Biochemist: The target is a helix-turn-helix protein from Betaproteobacteria, possibly just one domain of it: MRPSTNQPLMEALALELKVRRRELGLTQEDLAGRCNLDRPYISLIEVARKQPTLSVLYRLSEALELPLSCFMGRVQARYQNEHAMSQLTSTNSATDSVGGPAVEQS

The starting design is a minibinder of 71 residues: LRDLRPYLDPEDEGYYRLAARLYSYFRRNRLSRREQARVAREVGRGFSPSEFELLAYILEEQFGANVYDLQ

Backbone model:
Amino acid sequence: MRPSTNQPLMEALALELKVRRRELGLTQEDLAGRCNLDRPYISLIEVARKQPTLSVLYRLSEALELPLSCFMGRVQARYQNEHAMSQLTSTNSATDSVGGPAVEQS
Amino acid sequence: LRDLRPYLDPEDEGYYRLAARLYSYFRRNRLSRREQARVAREVGRGFSPSEFELLAYILEEQFGANVYDLQ
Repeated sequence: MRPSTNQPLMEALALELKVRRRELGLTQEDLAGRCNLDRPYISLIEVARKQPTLSVLYRLSEALELPLSCFMGRVQARYQNEHAMSQLTSTNSATDSVGGPAVEQS
Repeated sequence: LRDLRPYLDPEDEGYYRLAARLYSYFRRNRLSRREQARVAREVGRGFSPSEFELLAYILEEQFGANVYDLQ
């Protein structure tokens, strides 16, 4: 299993980042200051252009006032919901192998 | 392919406007792809890597102008 990026997962992350930031009433500039990151970098994550490293995810979760596990749980739930919709429309049996989903770029 | 403005944060407005002005300049002067990349880098002199990448993203996705050719 070799895909280097998972665009649907990046989109789930981007949306959950935006949602949580807005829940806290933070601008991208406010969040960037909390994380010691460039605001344009936050913007690139929020349009699903940049995949952040694990270290950046941790800094983001701290700035968003959530444990990393909780923040990533929200991301996972969104990603899995999108996968459930995809499965209802596209396949019945093709990917029962134990491993990650095969769908990376769509 | 689509209007990016609904998907961009309001704080990106300055980058969107700059990209629009650059695109207009590229077309008015009929710049080659290499020349477009050079001009974008000159305009973006002093930008952090993320700043330039955001400008380039908007140029690419909204206007179809690929300025990352020579980084």

Where do they meet?

Structural biologist: Nothing here is measured in a lab; the structures and the effect of each replacement are computer predictions. Around the start of binder helix 1, the acidic Asp9, Glu11 and Asp12 face target Arg21, Gln28, Glu29, Arg39 and Ser43. Binder helix 3 lies across target Pro40, Tyr41, Leu44 and Val47, with salt bridges to target Arg49 and Lys50.

Biochemist: Take the best design so far as the parent sequence each time. What does the binder replacement E11I do?

Structural biologist: Binder Glu11 hydrogen-bonds to the backbone of target Gln28 and Glu29, and meets target Arg39 through packing and a backbone hydrogen bond. Isoleucine is computed to be unfavorable. No reliable pose emerges, probably because a hydrocarbon side chain cannot accept hydrogen bonds.

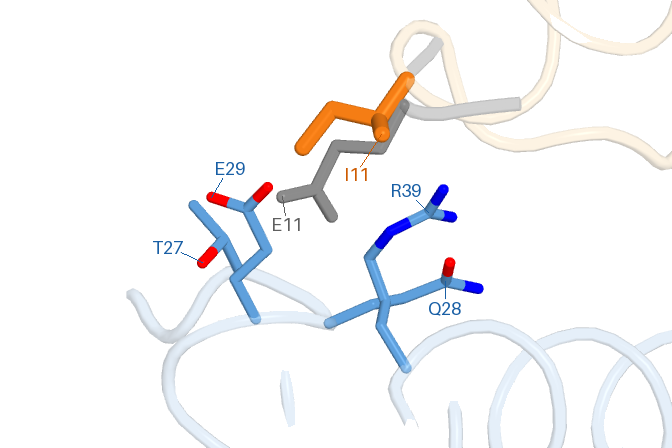
E11I, with the old side chain in gray, the new one in orange, and target Thr27, Gln28, Glu29 and Arg39 in blue. The close-ups each come from a single predicted structure, whose polar contacts are dashed; the text goes by what most predictions agree on, which may be fewer bonds.

Biochemist: And D12E next door?

Structural biologist: Binder Asp12 forms a salt bridge with target Arg39 and a hydrogen bond with target Ser43. The design is predicted to bind far worse and cannot be placed with confidence. The charge is unchanged, so the extra methylene may push the carboxylate out of position.

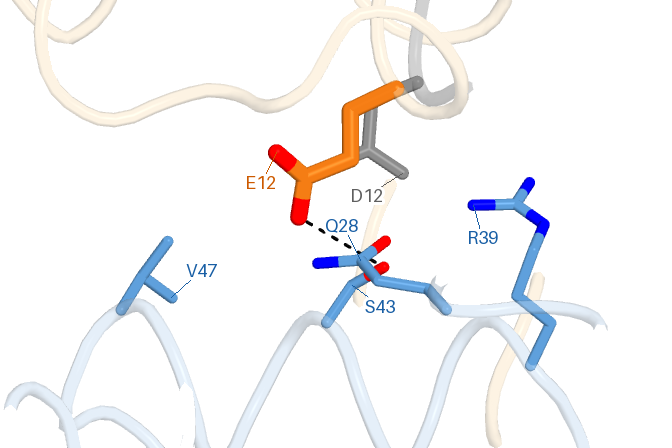
D12E beside target Gln28, Arg39, Ser43 and Val47.

Biochemist: What about P10E+F47W?

Structural biologist: Neither Pro10 in binder helix 1 nor Phe47 in a binder loop keeps a steady contact with the target. The pair is predicted to be beneficial and enters the parent sequence. The new residues make no lasting contact either, so the contacts explain neither the gain nor which replacement supplies it.

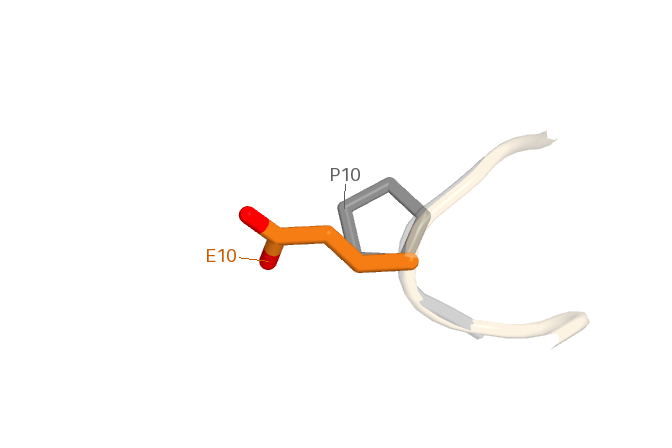
P10E, with no target residue near enough to draw.

Biochemist: How does D12L fare?

Structural biologist: It removes the binder carboxylate that joins target Arg39 and Ser43, and it comes out far behind in the prediction. There is no dependable pose. Leucine branches like aspartate but offers no charge or hydrogen bond, which suggests that this position needs polar chemistry as well as a short reach.

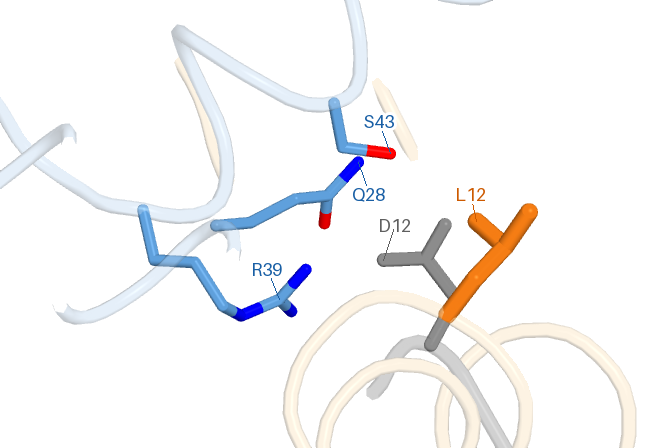
D12L laid onto the earlier design's pose, near target Gln28, Arg39 and Ser43.

Biochemist: What happens with G14P?

Structural biologist: Gly14, in binder helix 1, has no regular partner on the target. Proline is computed to be favorable and is carried forward. It finds no partner either, though trading flexible glycine for a constrained ring may steady the backbone beside the acidic cluster.

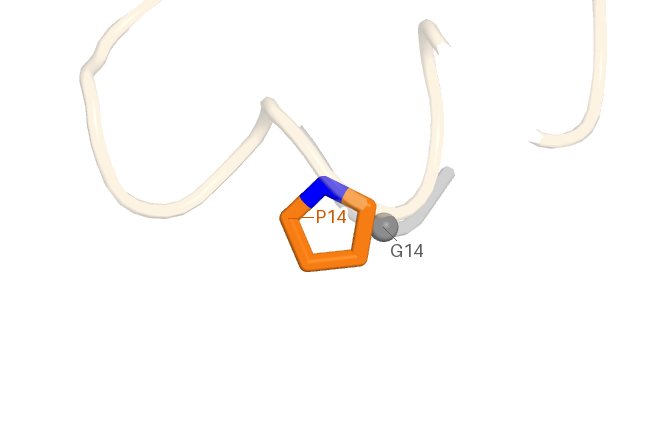
G14P, with no target residue within drawing range.

Biochemist: And S50F+L54H, in binder helix 3?

Structural biologist: Binder Ser50 rests against target Pro40 and Tyr41, and binder Leu54 against target Pro40, Ser43 and Leu44. The design is predicted to be strongly deleterious, and its placement is uncertain. Phenylalanine may crowd a tight spot, or histidine may be too polar for this patch; the two effects cannot be separated.

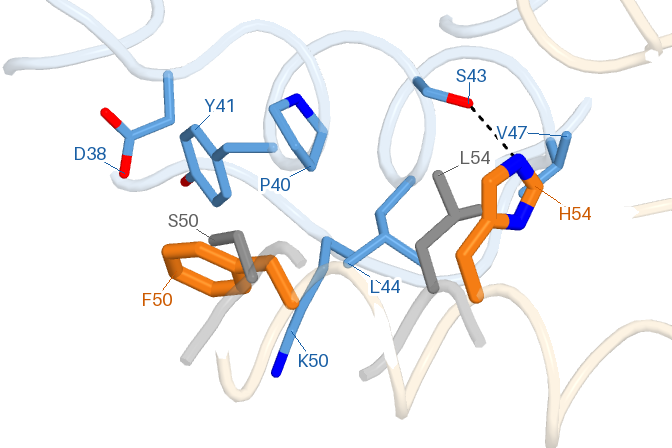
S50F+L54H facing target residues including Pro40, Tyr41, Ser43 and Leu44.

Biochemist: What does R33P do?

Structural biologist: Arg33, in binder helix 2, makes no sustained target contact. The replacement is predicted to be neutral, so the parent sequence keeps arginine. Proline does not engage the target either, consistent with a position that matters little to the interface.

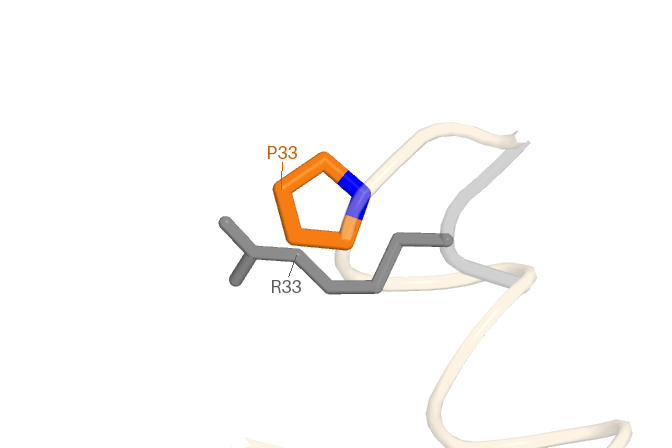
R33P, with no target residue close enough to show.

Biochemist: How about D9L+E11R?

Structural biologist: Binder Asp9 pairs with target Arg21 and Arg22 and touches Gln28, though it lies near the target's like-charged Glu46. Binder Glu11 holds the backbone of target Gln28 and Glu29. This design is predicted to bind much worse, with no trustworthy pose. Removing two acids and adding a positive charge probably suits this arginine-rich surface poorly.

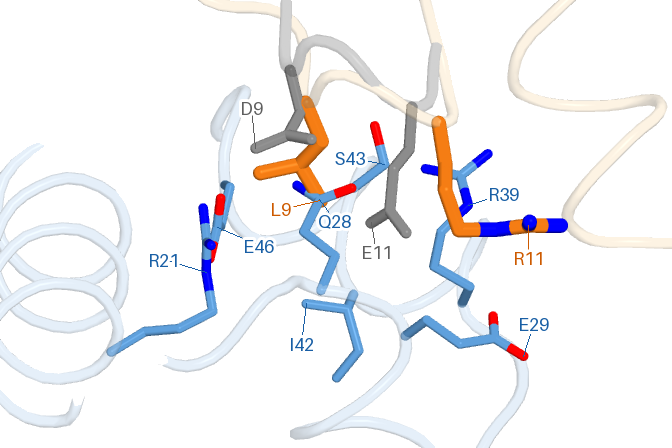
D9L+E11R laid onto the earlier design's pose, near target Arg21, Gln28, Glu29, Arg39 and Glu46.

Biochemist: And E11S+D12K+E53Q?

Structural biologist: Binder Glu11 and Asp12 engage target Gln28, Glu29, Arg39 and Ser43, while binder Glu53 lies against target Leu44 and pairs with Lys50. The combination is computed to be highly unfavorable and yields no convincing complex. Lysine could repel target Arg39, but three acids disappear together, so none can be singled out.

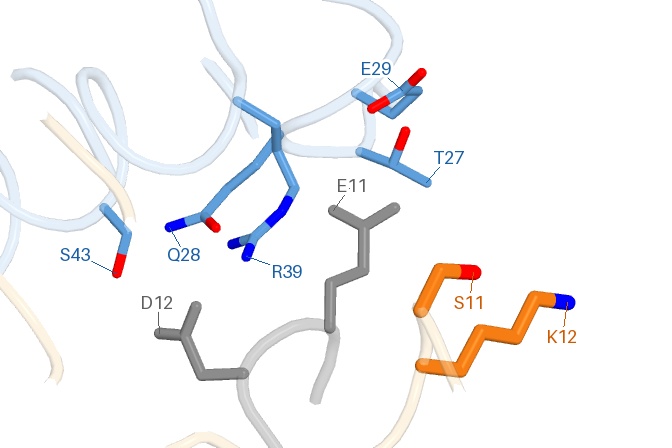
E11S+D12K laid onto the earlier design's pose, near target Gln28, Glu29, Arg39 and Ser43.

Biochemist: What comes of E42R+G44A+Q62E?

Structural biologist: Binder Glu42 and Gly44 in helix 2, and Gln62 in helix 3, have no consistent target contacts. The design comes out ahead in the prediction and becomes the parent sequence. The new residues also lack such contacts, but binder Tyr68 gains a hydrogen bond to target Arg49. Alanine may stabilize the helix relative to glycine, although its contribution is not isolated.

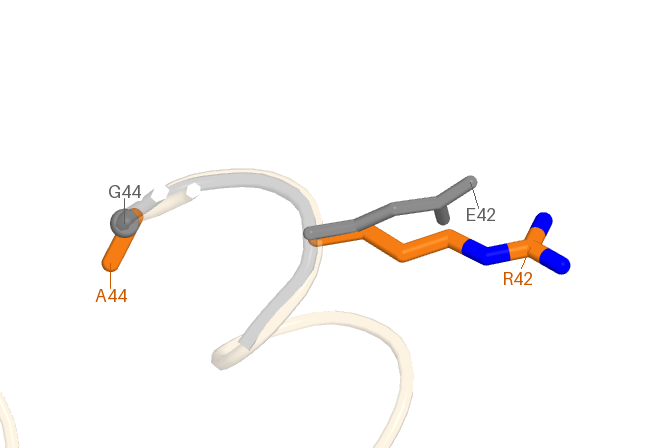
E42R+G44A, with no target residue near enough to appear.

Biochemist: What about Y7Q+E53P+Y57W?

Structural biologist: Binder Tyr7 makes a backbone hydrogen bond to target Lys18, binder Glu53 meets target Leu44 and Lys50, and binder Tyr57 leans on target Val47 and Arg49. The design falls far behind in the prediction, without a reliable pose. Proline could distort helix 3 and cannot form the salt bridge to target Lys50, but the other replacements may also contribute.

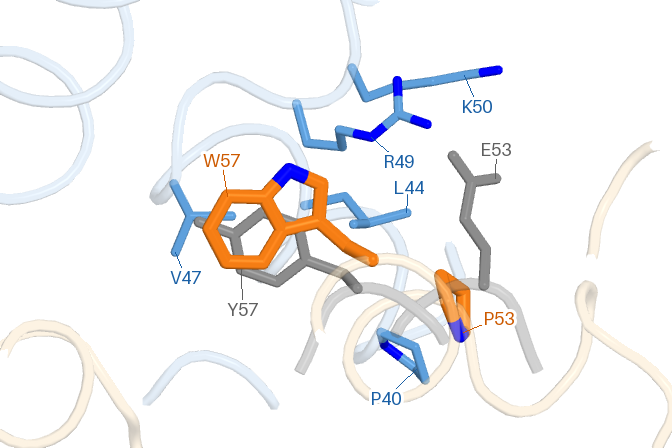
E53P+Y57W beside target Pro40, Leu44, Val47, Arg49 and Lys50.

Biochemist: And P6E+S50D+L54F?

Structural biologist: Pro6, in a binder loop, nestles against target Glu11, Ala14 and Val47, while binder Ser50 and Leu54 cover the patch around target Pro40. The set is predicted to be strongly deleterious. Binder Glu6 holds no contact, and binder Tyr68 loses its hydrogen bond. Binder Asp50 pairs with target Lys50 but sits near target Asp38, and binder Phe54 reaches target Ser43, Leu44 and Val47. Lost proline packing or repulsion between the aspartates may outweigh the new contacts.

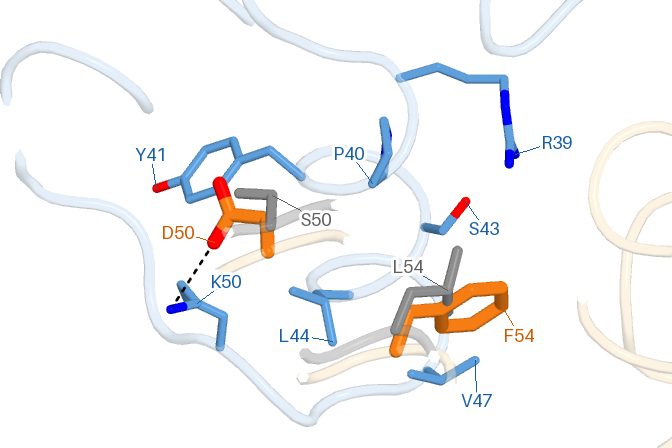
S50D+L54F facing target Pro40, Tyr41, Ser43, Leu44, Val47 and Lys50.

Biochemist: How does D3S+E60P fare?

Structural biologist: Binder Asp3 only grazes target Leu15, and binder Glu60 forms a salt bridge with target Arg49. The design is predicted to bind far worse. Neither new residue keeps a contact, binder Leu54 leaves target Ser43, and binder Tyr68 leaves target Arg49. A proline disturbing helix 3 is one plausible cause.

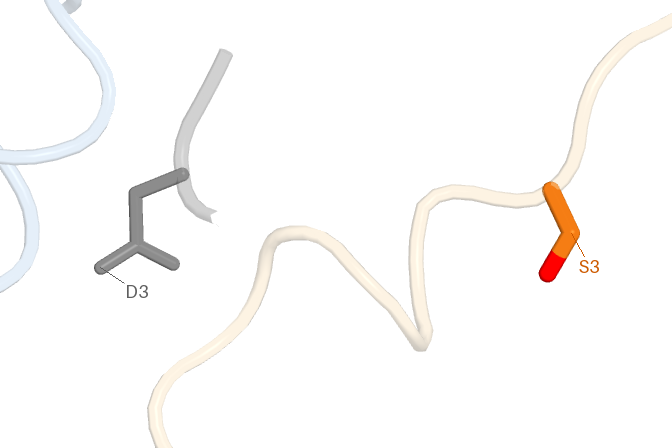
D3S, with the old binder laid onto the new pose and no target residue close enough to draw.

Biochemist: What does E11T do?

Structural biologist: In this parent sequence, binder Glu11 touches target Thr27, Gln28 and Arg39 and bonds to the backbone of Gln28 and Glu29. Threonine is computed to be very unfavorable. It hydrogen-bonds to target Arg39 instead, and binder Asp9 loses its salt bridge to target Arg21. Like isoleucine, it probably lacks the reach and charge to hold that stretch of backbone.

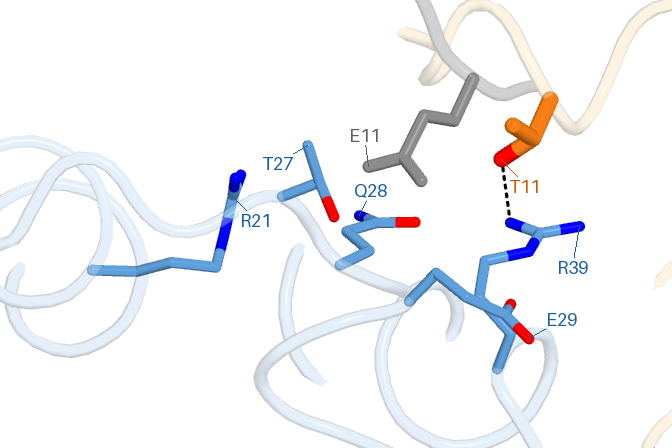
E11T among target Arg21, Thr27, Gln28, Glu29 and Arg39.

Biochemist: And R17E+E51D?

Structural biologist: Arg17 in binder helix 1 has no steady target partner, while Glu51 in helix 3 presses against target Pro40. The pair comes out far behind in the prediction. Binder Glu17 has no partner either, and the shorter Asp51 merely brushes target Pro40. Reduced packing may matter, as may the charge reversal within the binder.

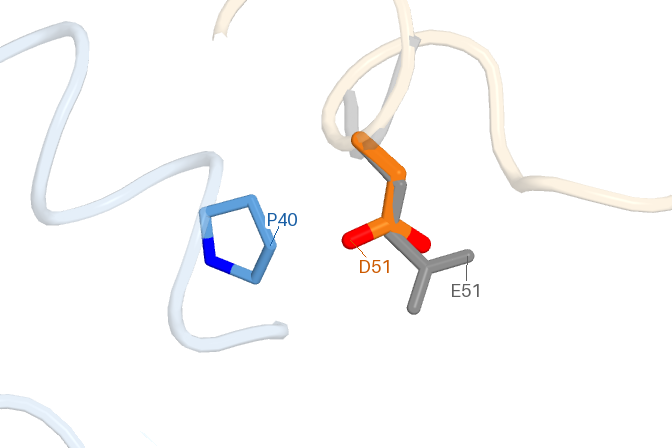
E51D next to target Pro40.

Biochemist: What happens with P6E+E60R?

Structural biologist: Binder Pro6 sits against target Glu11, Ala14 and Val47, and binder Glu60 pairs with target Arg49. The design is predicted to be highly deleterious. Binder Glu6 gives up the packing, and binder Arg60 puts a positive charge beside target Arg49. Either change could account for the result.

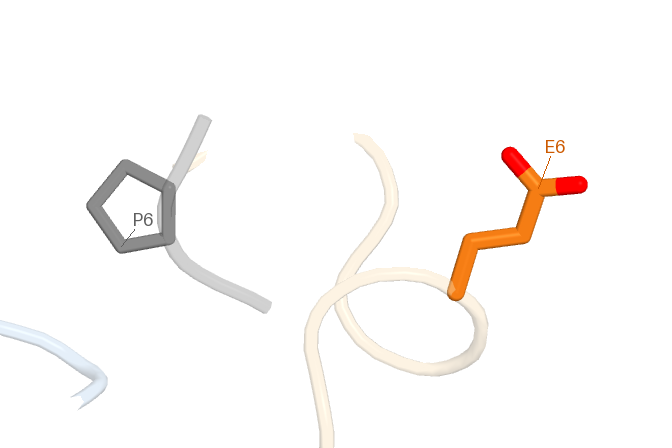
P6E, with the old binder laid onto the new pose and no target residue within drawing range.

Biochemist: How about Y57L?

Structural biologist: Tyr57, in binder helix 3, lies against target Val47 and Arg49. With leucine the design is predicted to bind better, and the replacement is kept. Binder Leu57 still touches target Arg49, which binder Leu1 now contacts too. Binder Arg2 adds a backbone hydrogen bond to that arginine and rests against target Glu11. Meanwhile, binder Glu60 and Tyr68 release target Arg49, and binder Leu54 leaves target Ser43. The smaller side chain may let the binder's N-terminus settle against the target.

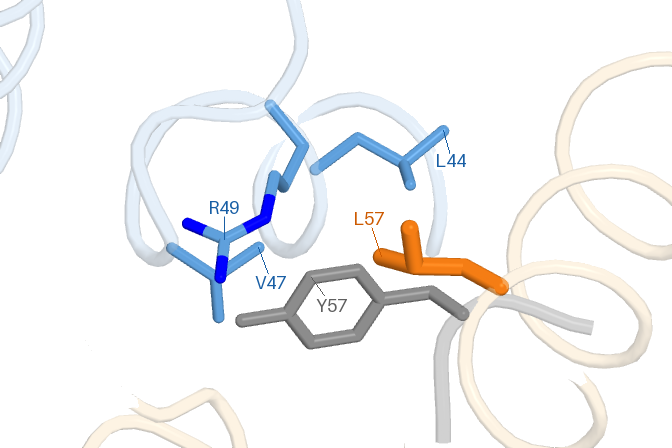
Y57L beside target Leu44, Val47 and Arg49.

Biochemist: Which design is best overall?

Structural biologist: The one carrying P10E+G14P+E42R+G44A+F47W+Y57L+Q62E. It comes out far ahead of the start in the prediction, with a confidently modelled interface. Of those positions, only 57 steadily touches the target.

Its sequence is: LRDLRPYLDEEDEPYYRLAARLYSYFRRNRLSRREQARVARRVARGWSPSEFELLALILEEEFGANVYDLQ

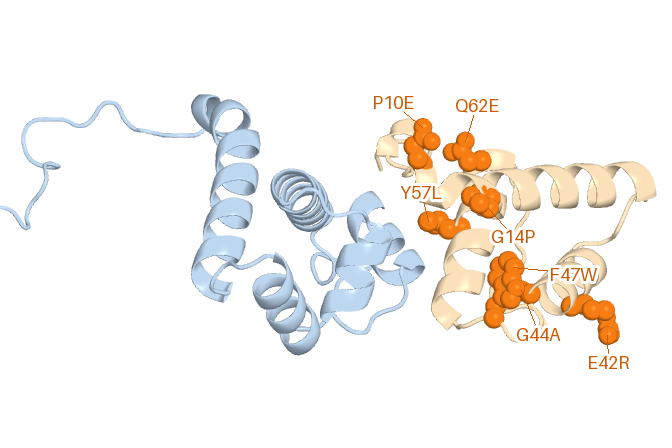
The whole final complex, with the target in pale blue, the binder in pale orange, and side chains that differ from the start as orange spheres.

Biochemist: So what does this target want from a binder?

Structural biologist: The predictions favor an acidic cluster of precise geometry: binder Asp9 for target Arg21, a long glutamate at binder position 11 for the backbone of target Gln28 and Glu29, and a short aspartate at binder position 12 for target Arg39 and Ser43. The evidence is clearest at 11 and 12, where single replacements isolate the effect.

Along helix 3, they favor a small Ser50, a long Glu51 and an aliphatic Leu54 over target Pro40, Tyr41 and Leu44, with binder Glu53 pairing with target Lys50, although those preferences rest on combined replacements. Leucine is preferred to tyrosine at binder position 57. Target Arg49 has an acidic partner at both start and finish, first binder Glu60 and then Glu61.

The predictions argue against removing or resizing the cluster's acids and, less directly, against positive charges facing target arginines, bulky rings at binder positions 50 and 54, prolines in helix 3, and glutamate in place of binder Pro6. They favor preserving the main contacts while exploring the scaffold around them.